An arginine on a loop, next to a helical patch of leucine, valine and methionine, marks this site on the target, a carrier domain-containing protein. The binder is a nanobody, and each variant is ranked against the best design so far. All structures and binding effects here come from prediction rather than measurement.

Target sequence: MNTAPRYIALRRILSESARLDVPVDQIEDATDLYDHGLSSLATVQIMLAVEDAFDIEIPDAMLTRRLFQSIDSLAAAVLSLAVNKAEV

Starting nanobody: EVQLVESGGRLVRTGGSLRLSCAASGFTISTSDMGWFRQAPGKEREVVAAILGPEGRTTHASFVKGRFTISRDNAKNTVYLQMNSLKPEDTAVYYCAAEFRDHSNGYGWNEYWGQGTQVTVSS

The predicted pose of the binder on its target:
């Protein structure tokens, strides 16, 4: 499990919002979240929580099934959006 | 039995308005997460708007940019999508979705979908 701060924050968000069929500490970083019951409305909850936690705005083009596929995919998106905002 | 029944989809001209309704039965929407999704031919289903939990926090996709508004009427157990300034790219089947917790299952969350209502926007 990656212990970087963004991974810790993402696991907390998932435990609170994703409504998975197992506790999040039983999920690997690359595990397909849809295999554990991730629903379409849960992805909306996760999106809002991620935007709040990381102070980012996820563009519509990124709001795809692939974004929510795993903890790794969410973490990559968070990093990418933070880099794009770093100029400010 | 849980049911979601969408209505209101029809053919409209660009610039027109529609209101979609989603009548829910078998559960109470006031404590549920509710959303509108759409799917155009050859595209994946995408979120349009959601109204979340008892506090009713709303979110809307940026591609609707204040043109669409989700709302609910708890007394009628119905969720709405007001669609203004319609564009041809809004053409899709619109689906209502609901998610609520089944306390008998511990981690059990139930997600339900309506059959969809077709919205067609002509130029």
């Amino acid at each position: 499990m990656n212990t970087a701060p963004r991974y810790i924050a993402l696991r907390r968000i998932l435990s609170e919002s994703a409504r998975l069929d197992v506790p999040v500490d039983q999920i690997e970083d690359a595990t397909d979240l849809y295999d554990h019951g991730l629903s379409s409305l849960a992805t909306v909850q996760i999106m809002l929580a991620v935007e709040d936690a990381f102070d980012i705005e996820i563009p519509d083009a990124m709001l795809t099934r692939r974004l929510f596929q795993s903890i790794d995919s969410l973490a990559a998106a968070v990093l990418s959006l933070a880099v794009n905002k770093a100029e400010v | 039995e849980v049911q979601l029944v969408e209505s209101g989809g029809r053919l409209v001209r660009t610039g027109g308005s529609l209101r979609l309704s989603c009548a829910a039965s078998g559960f109470t929407i006031s404590t549920s997460d509710m959303g509108w999704f759409r799917q155009a031919p050859g595209k994946e289903r995408e979120v349009v708007a959601a109204i979340l939990g008892p506090e009713g926090r709303t979110t809307h996709a940026s591609f609707v940019k204040g043109r669409f508004t989700i709302s609910r009427d708890n007394a009628k157990n119905t969720v709405y999508l007001q669609m203004n300034s319609l564009k041809p790219e809004d053409t899709a089947v619109y689906y209502c979705a609901a998610e609520f917790r089944d306390h008998s299952n511990g981690y059990g969350w139930n997600e339900y979908w309506g059959q969809g209502t077709q919205v067609t926007v002509s130029s």

Numbering runs sequentially along each chain, not by an antibody scheme. In the starting model, that arginine, target R19, pairs with binder D33 and E99 and lies against binder W109. Binder F37, V47, L52, R57, T59, E111 and W113 cover the target from S39 to L48, while binder S62 and F63 meet target D60.

With G to A at position 35 and A to W at position 97, predicted binding is lower. Binder G35 in CDR1 and A97 in CDR3 only graze target L41, and the variant cannot be placed reliably. Crowding is plausible, but neither mutation is tested alone.

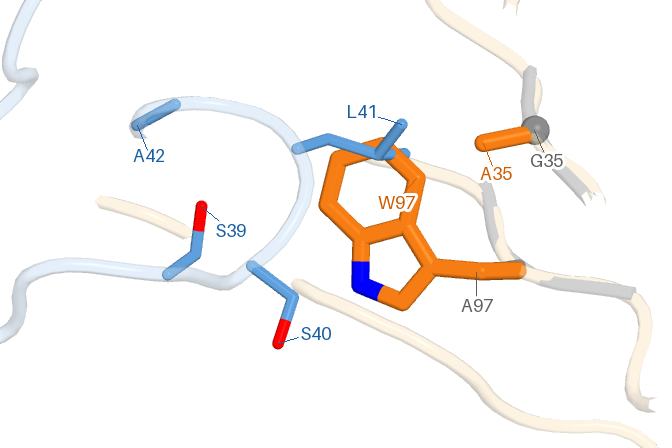
G to A at position 35 and A to W at position 97 are overlaid on the earlier pose, with old side chains gray, new ones orange and target S39, S40, L41 and A42 blue. These views use one predicted model apiece and draw its polar contacts as dashes; only those that persist from model to model count as bonds in the text.

The variant with D to Y at position 33 is a weaker predicted binder than the start. This CDR1 aspartate forms a salt bridge with target R19 and a hydrogen bond to target Q45. Tyrosine gives no dependable pose, probably because a bulky neutral ring cannot replace a compact charge.

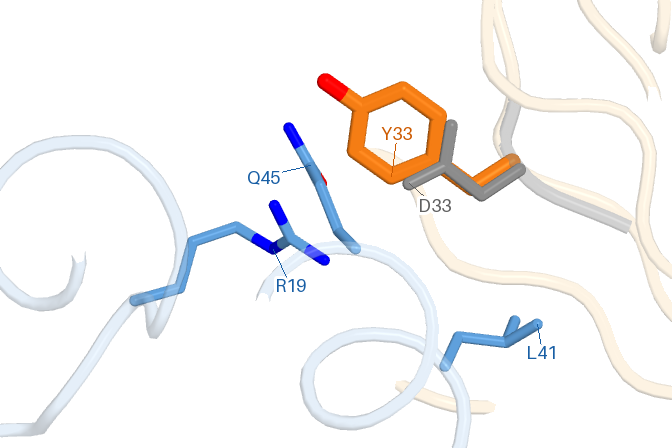
D to Y at position 33 is shown with target R19, L41 and Q45.

Changing R to N at position 57 gives a design expected to bind less strongly. The CDR2 arginine lies along target L48 and pairs with target D52. The new pose is uncertain, but asparagine is uncharged and likely too short for either job.

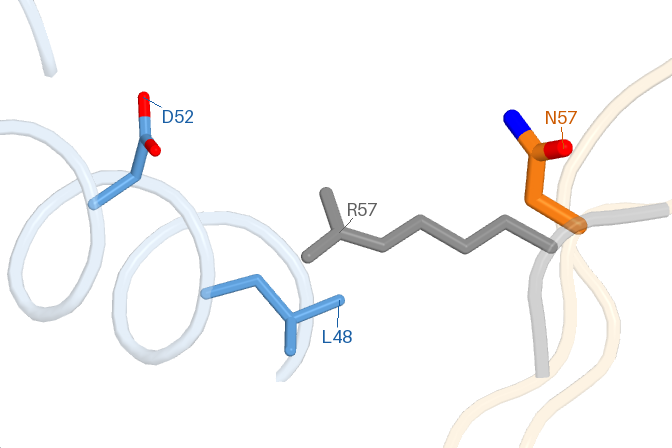
R to N at position 57 is shown with target L48 and D52.

The computed verdict on A to Y at position 98 is reduced binding. In CDR3, A98 just brushes target L41. With tyrosine the complex is poorly defined, which suggests there is little room for a ring.

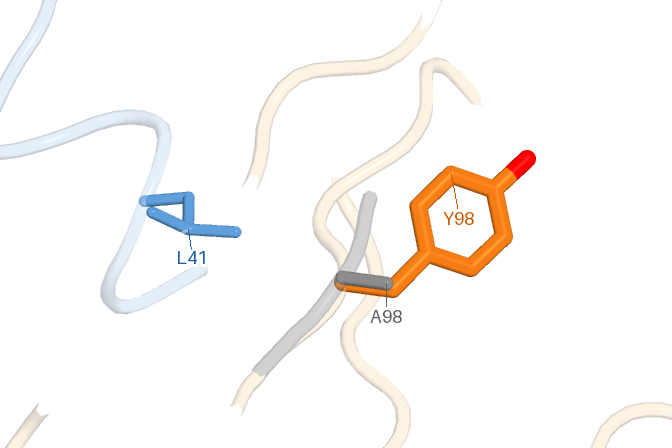
A to Y at position 98 is overlaid on the earlier pose beside target L41.

A to L at position 98 with E to T at position 99 is a predicted impairment. Next to the small A98, binder E99 forms a salt bridge with target R19, hydrogen-bonds to target S39 and rests on target L41. No reliable pose emerges, and added bulk, lost charge or both could be responsible.

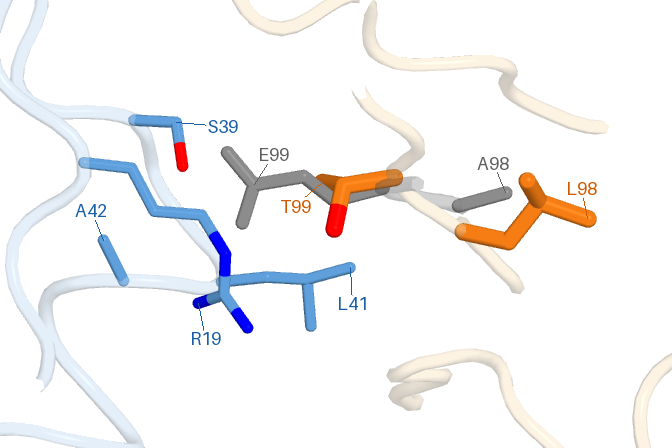
A to L at position 98 and E to T at position 99 are shown with target R19, S39, L41 and A42.

For L to W at position 52 with E to L at position 111, modelled binding is lower. L52 in CDR2 sits against target Q45, while E111 in CDR3 touches target S39 and hydrogen-bonds to the backbone of target S40 and L41. Leucine's side chain cannot make those bonds, and tryptophan may be too big, but the pose is uncertain and the effects cannot be separated.

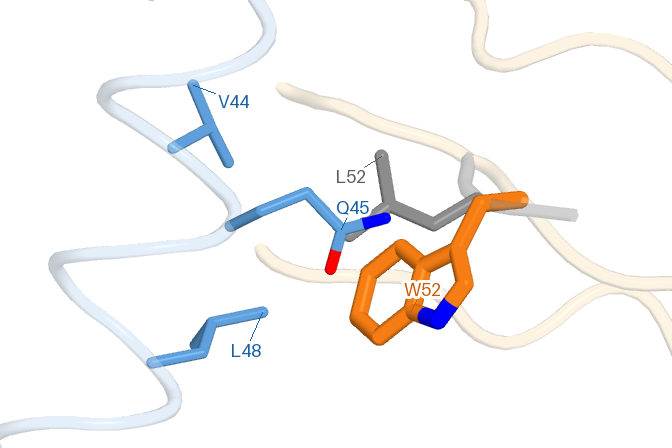
L to W at position 52 is overlaid on the earlier pose near target V44, Q45 and L48.

The variant with N to T at position 110 is a stronger predicted binder and becomes the best design so far. Neither side chain at this CDR3 position touches the target consistently. Neighbouring binder E111 gains a contact with target S40, so threonine may help indirectly by shaping the loop.

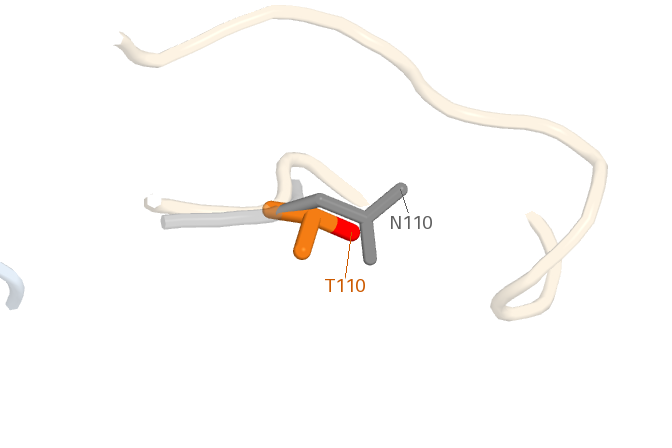
N to T at position 110 is shown with no target residue close enough to draw.

With T110 carried forward, the design with A to L at position 98 is expected to bind far less strongly. Alanine's glancing contact with target L41 gives way to a complex that cannot be modelled confidently. Leucine and tyrosine both fare badly as single mutations, suggesting that this position needs to stay small.

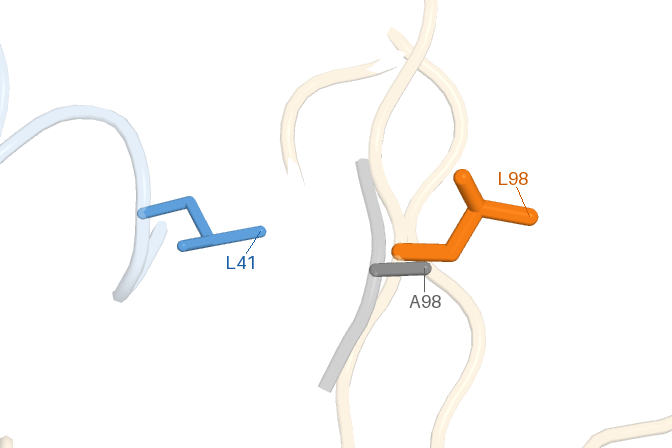
A to L at position 98 is shown with target L41.

The computed verdict on T to Y at position 59 is greatly improved binding, and the mutation is kept. In CDR2, threonine reaches only target L48, whereas tyrosine spreads across target V44, M47 and L48. A broad ring plausibly covers this hydrophobic helix face better.

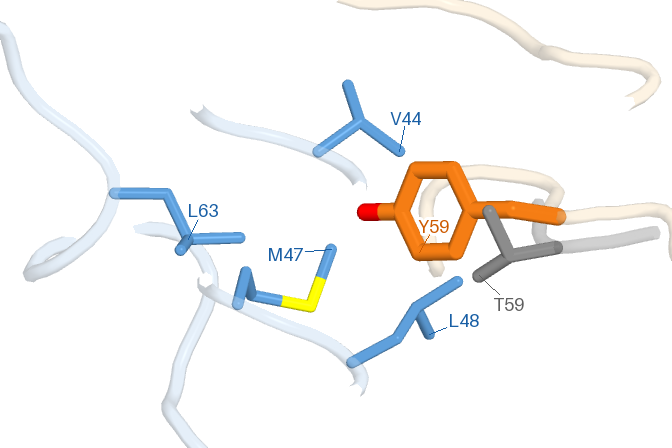
T to Y at position 59 is shown with target V44, M47, L48 and L63.

D to A at position 33 with R to S at position 57 is a large predicted impairment. Binder A33 merely skims target L41 and Q45, and S57 makes no lasting contact, so the salt bridges to target R19 and D52 from these positions disappear. Binder L52 picks up target V44 and L48, and binder Y107 picks up target P23, but this packing apparently cannot compensate.

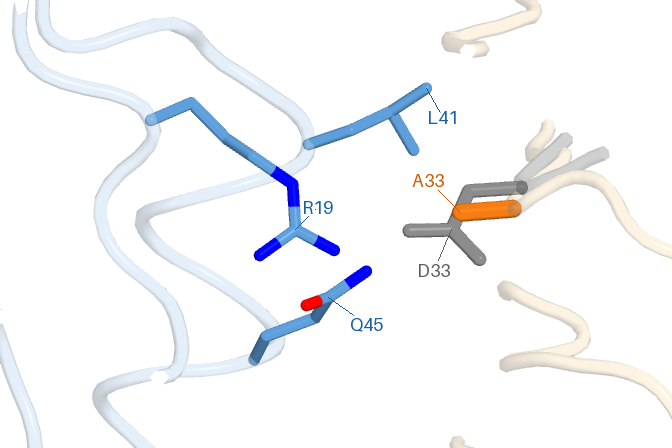
D to A at position 33 is shown with target R19, L41 and Q45.

For Y to F at position 59 with E to D at position 99, predicted binding is lower. Binder F59 still covers target V44, M47 and L48, and D99 still meets target R19, S39 and L41, although it no longer packs against R19. Binder D33 even gains contact with target L41, and binder E111 a hydrogen bond to target S40. The missing hydroxyl or the shorter acid could be the cause.

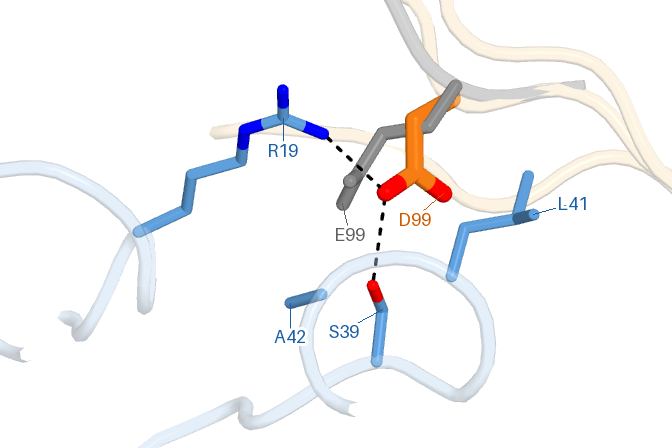
E to D at position 99 is shown with target R19, S39, L41 and A42.

The variant with S to A at position 32 and Y to T at position 59 is predicted to bind about as well as the best design so far, and is not adopted. Position 32 in CDR1 has no persistent contact either way, while threonine falls back to target L48 alone. Given tyrosine's earlier gain, the contacts do not explain the tie.

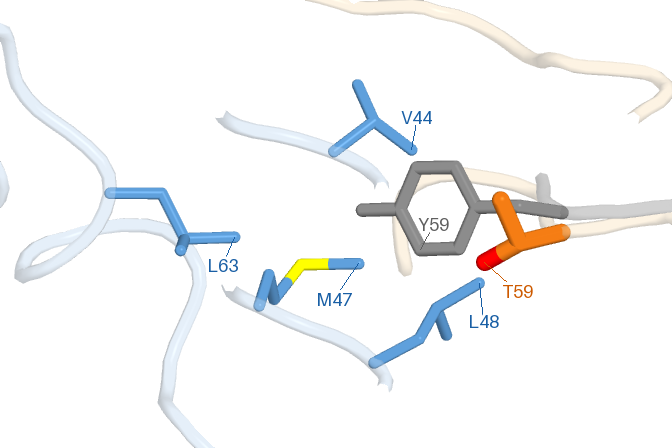
Y to T at position 59 is shown with target V44, M47, L48 and L63.

Pairing Y to T at position 59 with Y to G at position 107 also leaves expected binding about level, so Y59 stays. Position 59 again loses target V44 and M47, and position 107 in CDR3 has no regular target partner before or after. Glycine might offset the loss, but it is not tested alone.

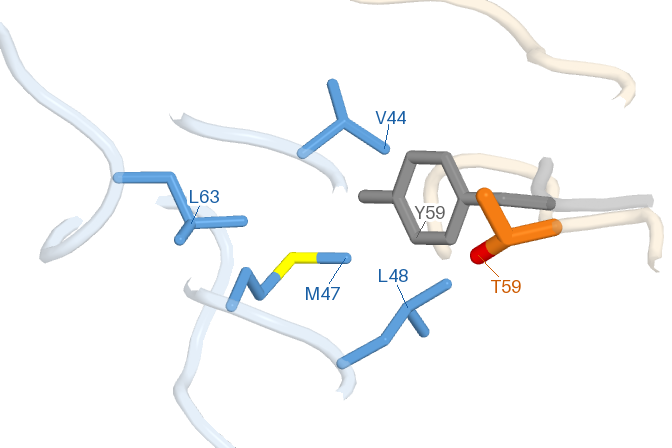
Y to T at position 59 is shown beside target V44, M47, L48 and L63.

The computed verdict on D to E at position 33 is greatly reduced binding. Binder E33 keeps aspartate's salt bridge with target R19 and hydrogen bond to target Q45, and adds packing against Q45, so the contacts alone do not account for the drop. The longer side chain may have to adopt a strained shape to meet the same partners.

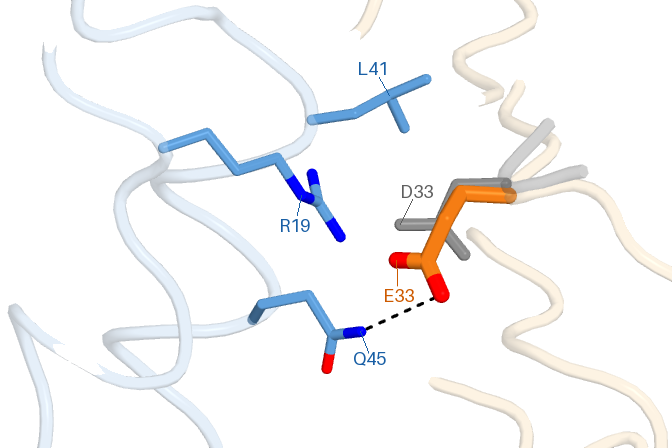
D to E at position 33 is shown with target R19, L41 and Q45.

I to V at position 29 with Y to G at position 107 is a predicted improvement, and both mutations are carried forward. Neither the CDR1 nor the CDR3 position holds a stable target contact in either form. An effect on loop shape is possible, but the contacts offer no explanation, and neither mutation can claim the credit.

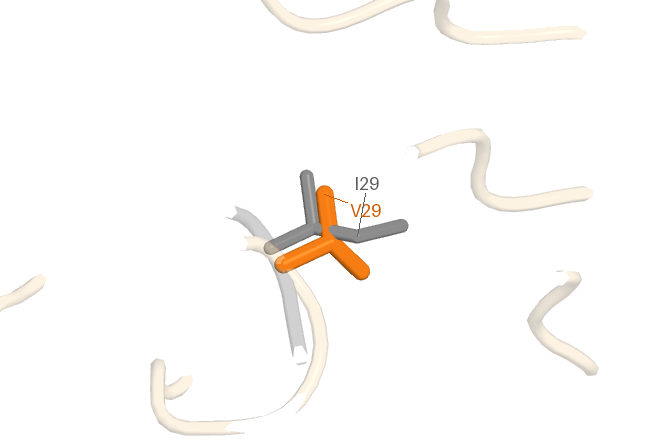
I to V at position 29 is shown with no target residue close enough to draw.

For A to V at position 50 with E to K at position 99, modelled binding is far lower. In CDR2, valine rests against target L41 and V44, which alanine only grazes. Binder K99 still touches target R19 and L41 and hydrogen-bonds to target S39, but the salt bridge is gone. Binder F63 also loses its backbone hydrogen bond to target D60, and binder E111 its packing against target S40. A positive charge beside R19 is a likely problem, though valine may contribute.

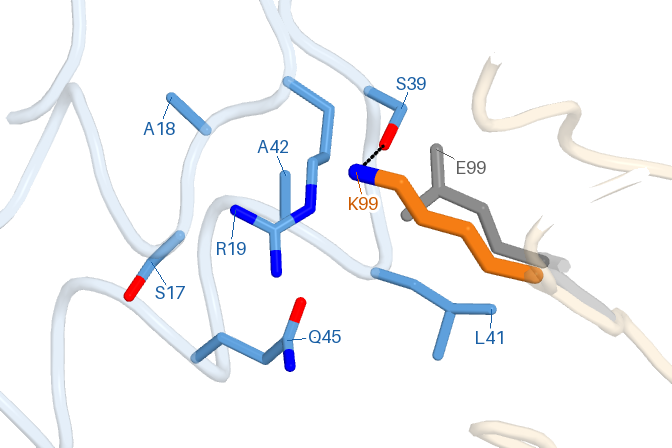
E to K at position 99 is shown with target S17, A18, R19, S39, L41, A42 and Q45.

The variant with E to D at position 99 alone is a far weaker predicted binder than the best design so far. Aspartate retains the salt bridge with target R19, the hydrogen bond to target S39 and the contact with target L41, while binder D33 gains packing against target Q45. No lost contact explains the result, but the shorter acid may reach its partners with poorer geometry.

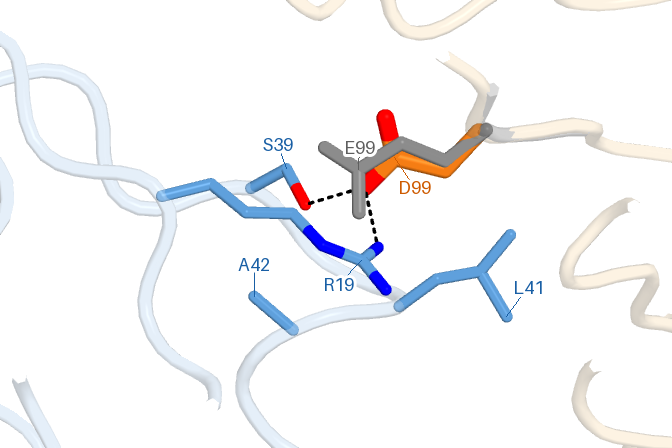
E to D at position 99 is shown beside target R19, S39, L41 and A42.

The best design overall carries I to V at position 29, T to Y at position 59, Y to G at position 107 and N to T at position 110. It is predicted to bind far better than the start, and its interface is modelled with confidence.

Final nanobody: EVQLVESGGRLVRTGGSLRLSCAASGFTVSTSDMGWFRQAPGKEREVVAAILGPEGRTYHASFVKGRFTISRDNAKNTVYLQMNSLKPEDTAVYYCAAEFRDHSNGGGWTEYWGQGTQVTVSS

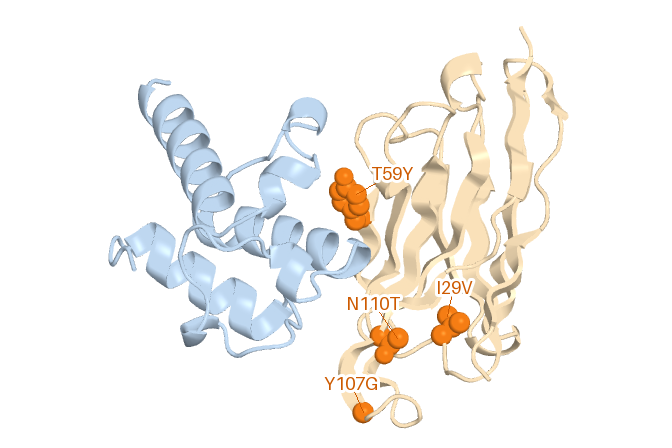
The whole final complex is shown with the target pale blue, the binder pale orange and the side chains that differ from the start as orange spheres.

Against this target, the predictions favor two binder acids of particular lengths around target R19: aspartate at position 33 and glutamate at position 99. They also favor arginine at position 57, reaching along target L48 to D52, and a small residue at position 98 beside target L41. Tyrosine at position 59 covers target V44, M47 and L48 and gives a large predicted gain as a single mutation, although threonine ties with it in two combinations. Threonine at position 110 and the pair V29 and G107 appear to help without steady target contact.

The rest of the modelled interface rests on binder F37, V47, L52, W109 and W113 for packing, E111 for hydrogen bonds to the backbone of target S40 and L41, and S62 and F63 at target D60, though none of these is tested on its own. The predictions argue against adding bulk near target L41, removing or reversing the paired charges, and swapping aspartate and glutamate around target R19, even when the contacts appear to survive.